Nanobody variants against a Lachnospiraceae DUF3887 domain-containing protein

The site on this target, a DUF3887 domain-containing protein from Lachnospiraceae, poses a mixed chemical problem. A helical stretch rich in alanine and glycine offers backbone but few side chains to grip, neighboring strands carry phenylalanines, and aspartates add negative charge. One nanobody surface has to suit all three.

Target sequence: MKKKMIRMMTGMCILAGLLFGCAGSQRLSDNFDEAEVKEAAKNIIVTLNSGEVEALVDEQWNAVMKGAVDSEMLEDQILPIVEELGEFEGFDKEAVTGSKDPDTEQEFAVAVIKAKYEKRKAQFTISFDEDMKVAGFFIK

Starting nanobody: EVQLVESGGGLVQPGRSLTLSCAASGFTISSYIMGWYRQAPGKQRELVAATSTVTTYYADSVKGRFTISRDNAKNSIYLQMNSLRPEDTALYYCAAHDLEGPPPYWGQGTQVTVSS

In silico complex, binder last:
Amino acid sequence: MKKKMIRMMTGMCILAGLLFGCAGSQRLSDNFDEAEVKEAAKNIIVTLNSGEVEALVDEQWNAVMKGAVDSEMLEDQILPIVEELGEFEGFDKEAVTGSKDPDTEQEFAVAVIKAKYEKRKAQFTISFDEDMKVAGFFIK
Amino acid sequence: EVQLVESGGGLVQPGRSLTLSCAASGFTISSYIMGWYRQAPGKQRELVAATSTVTTYYADSVKGRFTISRDNAKNSIYLQMNSLRPEDTALYYCAAHDLEGPPPYWGQGTQVTVSS
């Protein structure tokens, strides 16, 4: 579980009317197109639903993701979670925010996509680097 | 507080070996993608090796020479660097990649210098 590194963000709480509070959210960098990021994230989810995990690794993962999550791991550990959700019924909510690494100044786009499945809704958090490769992937 | 502390850097001759260590505190490495990066002067920080509990990645420039490993009991990762070359000279950083995505947590770096 991620440690809460941000204790309190005075002034940023005014922006918390976006449902998530003050912590962790940033404006999407101009290096990204919000619509493109949303579509890329949804395409990742569709590909995952189809079971085509080799395509995700080969075509969509950046180097870090390839070092952590190969097609065998997706097949063995992620696909069963998706299969337990039942039939995919569509996308419900979609949001994009920005993130920046203060040490390297690298920027990322973070898509949060809520998807409806037969048995429950699932939330996908999918991050992209500036080459639009997947830099992070999480489902809950 | 999340903290990563690298050690084991130094000055070595070409062809020699070094082992880098990274001790983590404030989190359990078993739930993270752990990596070694390096940054030479004037260059961007680049991924050298990464590992989860099930997979391992190496940059092409280090394949066959470097080995990443993890010891979950000591909450640590290591980088065994064999057949070192002058172009391996860099500041080496430990990184922990959160499951929810970037950016990673960084260590302070340990310097490796391979003198030709």

All structures here, and all verdicts on whether a mutation strengthens, weakens or preserves binding, are computed rather than measured. Numbering is sequential along each chain, and residues belong to the nanobody unless marked as the target's.

Variant 1. Leucine goes in place of Val54, a CDR2 residue resting on target Met73. Predicted binding is about the same, so the start remains the running best. The pose shifts, but leucine still meets that methionine, which suggests that either aliphatic side chain serves.

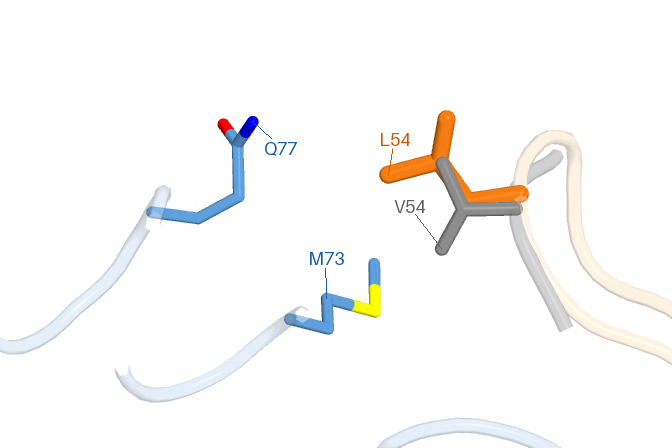
Leucine in place of Val54 near target Met73 and Gln77, with the old side chain gray, the new one orange and target residues blue. Throughout, dashed lines are the polar contacts of just the one model drawn; only those that persist from model to model count as bonds in the text.

Variant 2. Alanine takes the place of Thr56 in CDR2, which only grazes target Gly67. The calculation has no preference, and threonine stays. Alanine grazes the same glycine, while Val54 leaves target Met73 in a shifted pose. The threonine side chain probably contributes little.

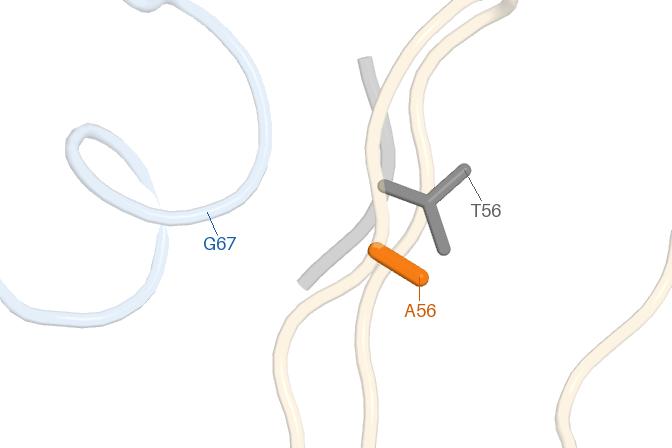
Alanine in place of Thr56, with target Gly67.

Variant 3. Glutamine stands in place of Tyr105, a CDR3 residue lying against target Met5. Predicted binding holds level, and the mutation is not kept. The nanobody moves and glutamine finds no lasting partner, so the aromatic contact appears dispensable.

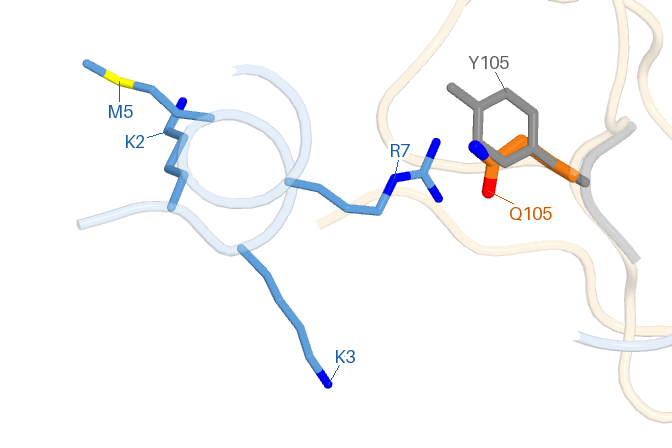
Glutamine in place of Tyr105, with target Lys2, Lys3, Met5 and Arg7.

Variant 4. Asparagine in place of Thr55 accompanies tyrosine in place of Pro102. The CDR2 threonine hydrogen-bonds to the backbone of target Ala68 and touches target Asp70, while the CDR3 proline sits on target Phe108, Ser127 and Ala135. The pair is predicted to bind worse. No reliable pose emerges, so contacts cannot explain the loss.

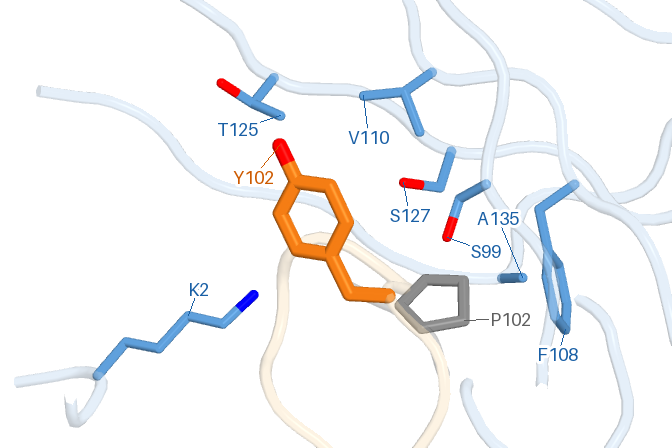
Tyrosine in place of Pro102, overlaid on the earlier pose with target Phe108, Val110, Ser127 and Ala135.

Variant 5. Valine goes in place of Ile33, the CDR1 residue against target Ala68. This variant is predicted to bind far better and becomes the running best. Valine keeps the contact, Ser52 gains a backbone-to-backbone hydrogen bond with target Gly67, and Thr55 gains packing on target Gly67 and Val69, although Tyr57 leaves that glycine. Removing one carbon plausibly lets CDR2 settle closer to the helix.

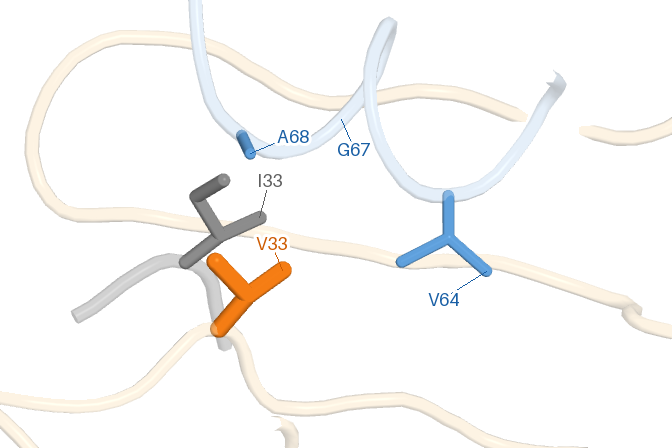
Valine in place of Ile33, with target Val64, Gly67 and Ala68.

Variant 6. Valine takes the place of Tyr57 in CDR2, which now lies against target Ala63 and Lys66. The calculation strongly disfavors it. Valine touches target Gly67 instead, and Thr55 loses its packing on target Gly67 and Val69. A short, branched side chain probably cannot cover the helix as the ring does.

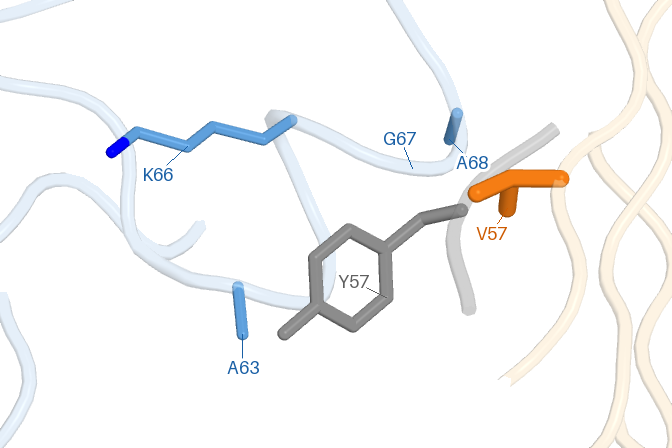
Valine in place of Tyr57, with target Ala63, Lys66, Gly67 and Ala68.

Variant 7. Glutamate in place of Val54 comes with asparagine in place of Tyr57. The valine contacts target Met73, and the tyrosine target Ala63 and Lys66. Predicted binding is far worse. Glutamate only brushes target Met73 and Gln77, while asparagine hydrogen-bonds to the backbone of target Ala63 and still touches the lysine. The new bond apparently fails to repay the nonpolar surface removed across both positions.

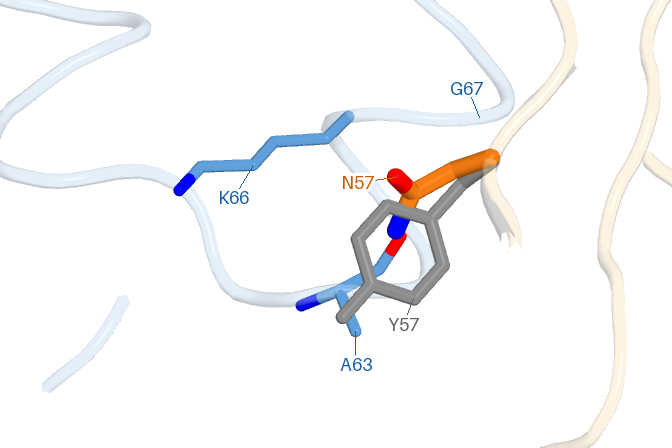
Asparagine in place of Tyr57, with target Ala63, Lys66 and Gly67.

Variant 8. The mutations are glutamine in place of Ala50 in CDR2 and glutamate in place of Gly101 in CDR3. The alanine skims target Gly67, and the glycine target Ser127, Ala135 and Gly136. The pair is heavily disfavored by the calculation. Glutamine packs against target Val64 and hydrogen-bonds to its backbone, but glutamate has no stable contact. In the shifted pose, Leu47 loses target Val64, and the Ser52 backbone bond and Thr55 packing at target Gly67 disappear. Added bulk may wedge the surfaces apart.

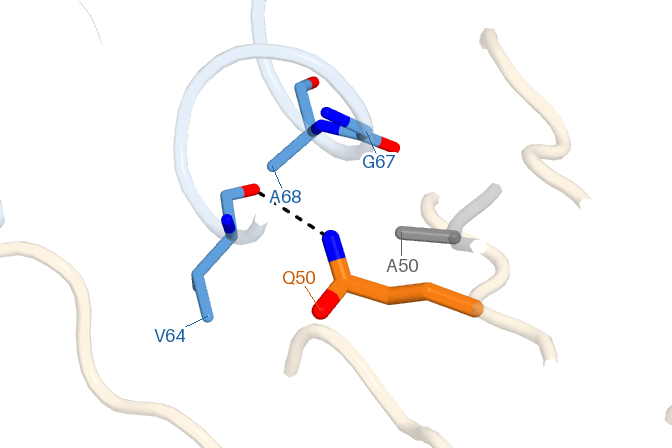
Glutamine in place of Ala50, with target Val64, Gly67 and Ala68.

Variant 9. Glutamate alone goes in place of Ala50, beside target Gly67. The variant is predicted to bind far worse. Its placement is too uncertain to yield contacts, but this result and the preceding one both fit a position with little room for a long polar side chain.

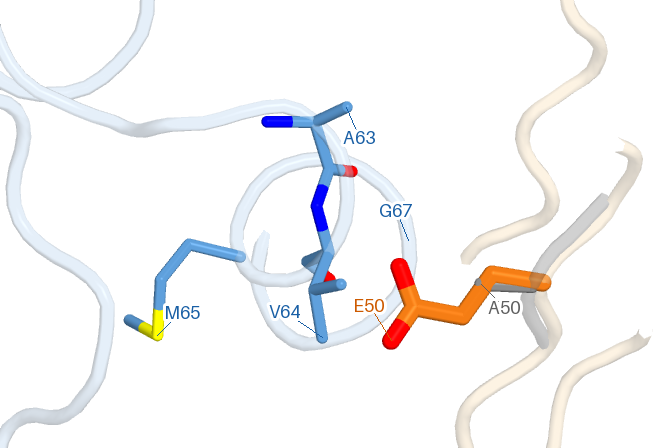
Glutamate in place of Ala50, overlaid on the earlier pose with target Ala63, Val64, Met65 and Gly67.

Variant 10. CDR3 receives leucine in place of Gly101 and tryptophan in place of Pro104. The glycine lightly touches target Ser127, Ala135 and Gly136, and the proline just reaches target Asp101. Computed binding is much worse. Leucine meets target Val110, tryptophan meets target Val64, and Glu100 and Pro103 gain contacts too, but the pose shifts and Thr55 loses target Val69. The extra packing may come at the expense of overall fit.

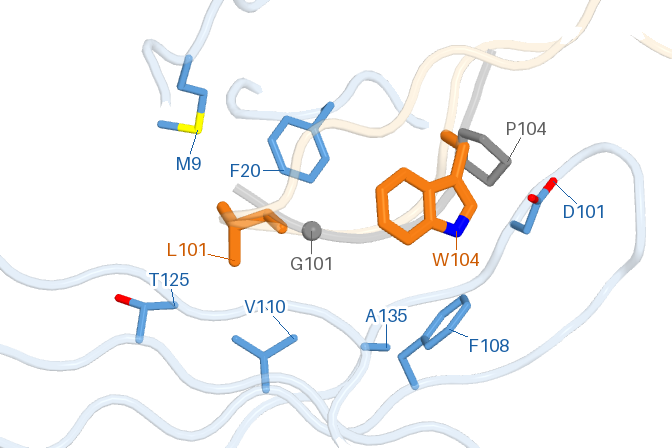
Leucine in place of Gly101 and tryptophan in place of Pro104, with target Asp101, Phe108, Val110 and Ala135.

Variant 11. Arginine in place of Val54 joins lysine in place of Thr55. The valine rests on target Met73, and the threonine spans target Gly67 through Asp70. The calculation disfavors this variant by a wide margin. Arginine forms salt bridges with target Glu72 and Asp76, and lysine with target Asp70, yet Ser52 loses its hydrogen bonds to target Gly67 and Ala68. Charge pairing seems a poor substitute for that close backbone fit.

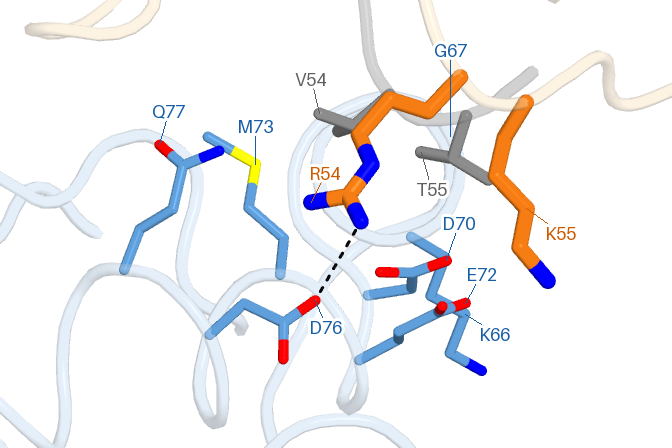
Arginine in place of Val54 and lysine in place of Thr55, with target Asp70, Glu72, Met73 and Asp76.

Variant 12. Aspartate goes in place of Thr51 in CDR2, which grazes target Gly67, and glycine in place of Leu99 in CDR3, which leans on target Phe138. The pair is predicted to bind far worse. Without a dependable pose the cause stays open, although glycine removes a hydrophobic side chain and may loosen the loop.

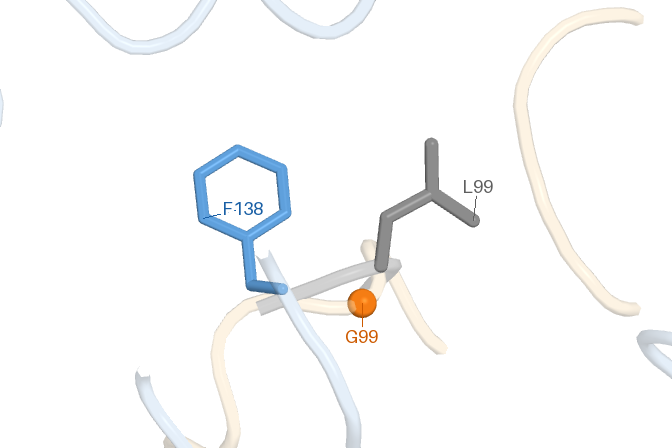
Glycine in place of Leu99, overlaid on the earlier pose with target Phe138.

Variant 13. Valine in place of Thr55 is paired with isoleucine in place of Gly101. The threonine covers target Gly67 through Asp70, and the glycine skims target Ser127, Ala135 and Gly136. The calculation favors the pair, and both enter the running best. Valine keeps the threonine's contacts except target Val69. Isoleucine has no steady partner, but Glu100 gains target Thr125 and Pro102 gains target Val110. An indirect adjustment of CDR3 is plausible, though neither mutation is tested alone.

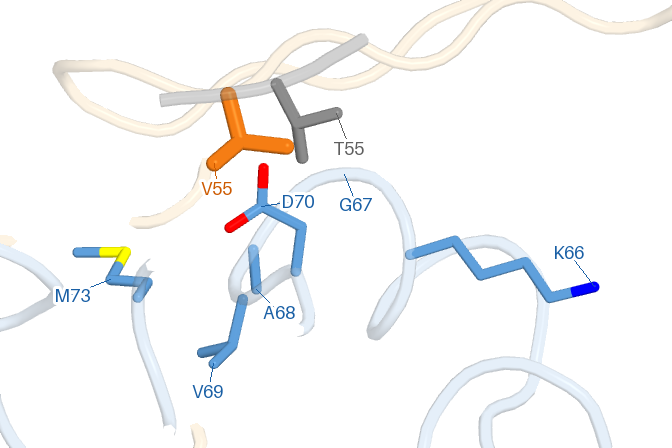
Valine in place of Thr55, with target Gly67, Ala68, Val69 and Asp70.

Variant 14. Glutamate takes the place of Tyr32, a CDR1 residue without a lasting target contact, and valine that of Leu99. The leucine now packs against target Met65 and Ala68 and shares a backbone hydrogen bond with target Phe137. Predicted binding is far worse. Val99 keeps the bond and the methionine but loses the alanine. As the pose shifts, Val55 also loses target Ala68 and Pro102 loses target Val110. Shorter reach may be responsible, though the new charge could contribute.

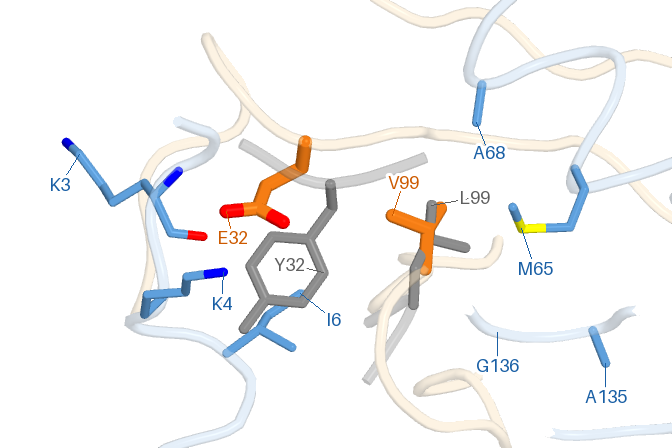
Valine in place of Leu99 and glutamate in place of Tyr32, with target Ile6, Met65 and Ala68.

Variant 15. Asparagine stands in place of Ser30 in CDR1, which has no persistent target contact. The calculation rates the two about equally, leaving the running best unchanged. The pose shifts, but asparagine is likewise unengaged, as expected of a position outside the interface.

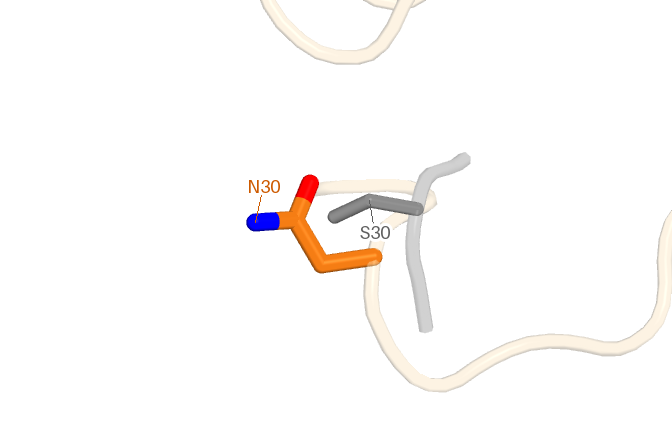
Asparagine in place of Ser30, with no target residue near enough to draw.

Variant 16. Threonine returns in place of Val55, which touches target Gly67, Ala68 and Asp70, and also goes in place of Pro103, a CDR3 residue against target Asp101. The variant is predicted to bind better and becomes the running best. In a shifted pose, Thr55 regains target Val69, Thr103 touches both target Asp101 and Phe108, and Ser52 adds a hydrogen bond to the backbone of target Gly67, while Glu100 leaves target Thr125. Both loops may fit more closely, but the credit cannot be divided.

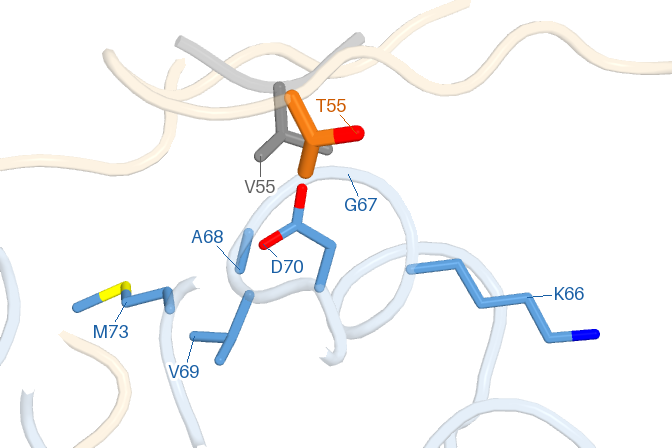
Threonine in place of Val55, with target Gly67, Ala68, Val69 and Asp70.

Variant 17. CDR2 receives histidine in place of Ser52 and lysine in place of Thr56. The serine hydrogen-bonds to the backbone of target Gly67 and Ala68, and the threonine just brushes that glycine. The calculation strongly disfavors the pair. Histidine reaches target Met73 but lacks one of serine's bonds to the glycine, and lysine remains peripheral. The pose moves, with Val54 losing target Met73 and Thr55 losing target Ala68 and Val69. The ring probably crowds out its neighbors.

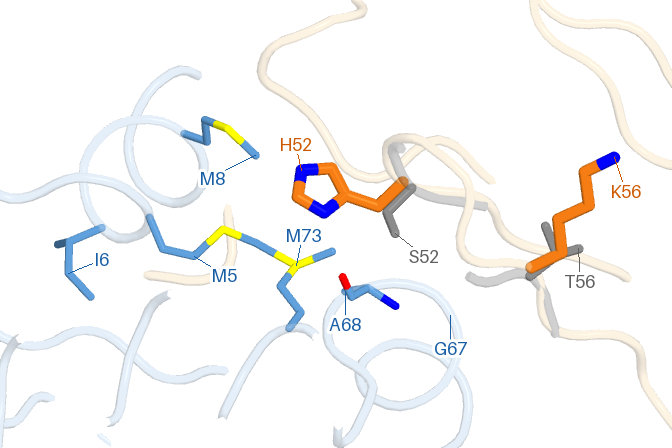
Histidine in place of Ser52 and lysine in place of Thr56, with target Gly67, Ala68 and Met73.

Variant 18. Phenylalanine goes in place of Thr53 in CDR2, which grazes target Met5, and lysine in place of Thr103, which contacts target Asp101 and Phe108. This variant is predicted to bind worse. Phenylalanine packs against the methionine, but lysine keeps only the aspartate, and framework Trp106 no longer packs against that residue. Losses along the strands may outweigh the added contact.

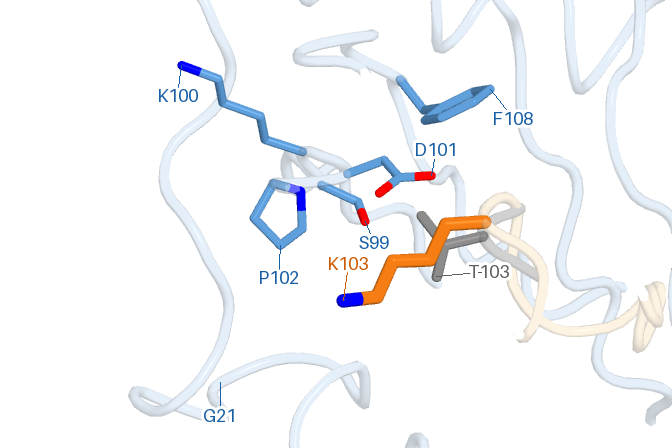
Lysine in place of Thr103, with target Ser99, Lys100, Asp101 and Phe108.

The overall best is variant 16, with valine in place of Ile33, isoleucine in place of Gly101 and threonine in place of Pro103. It is predicted to bind far better than the start, and its interface is modelled with confidence.

Final nanobody: EVQLVESGGGLVQPGRSLTLSCAASGFTISSYVMGWYRQAPGKQRELVAATSTVTTYYADSVKGRFTISRDNAKNSIYLQMNSLRPEDTALYYCAAHDLEIPTPYWGQGTQVTVSS

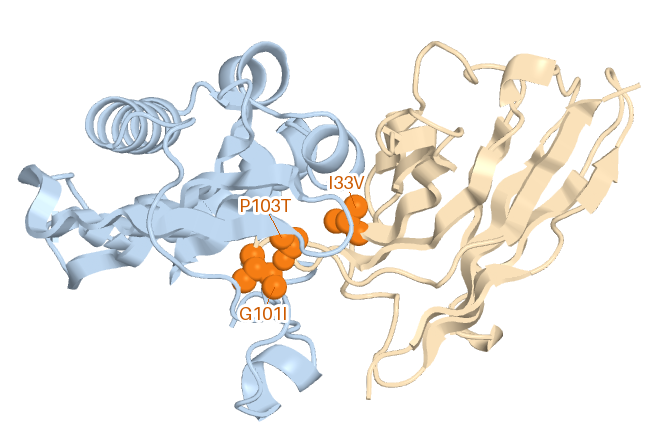
The final complex, with the target pale blue, the nanobody pale orange and side chains that differ from the start as orange spheres.

Against the helix around target Gly67 and Ala68, the predictions favor compact side chains: valine at 33, alanine at 50, a hydrogen-bonding serine at 52, and threonine or valine at 55. Around these they favor an aliphatic residue at 54 for target Met73 and tyrosine at 57 for target Ala63 and Lys66.

In CDR3, the favored design has Leu99 bridging helix and strand, with Pro102 and Thr103 against target Phe108 and framework Trp106 hydrogen-bonded to target Asp101. The preferences at 52, 55, 99, 102 and 103 rest on paired mutations and are less certain. Positions 30, 56 and 105 tolerate the single mutations tried. The predictions generally disfavor added bulk or charge in CDR2 and a shortened side chain at 57 or 99, even where a new salt bridge or hydrogen bond appears.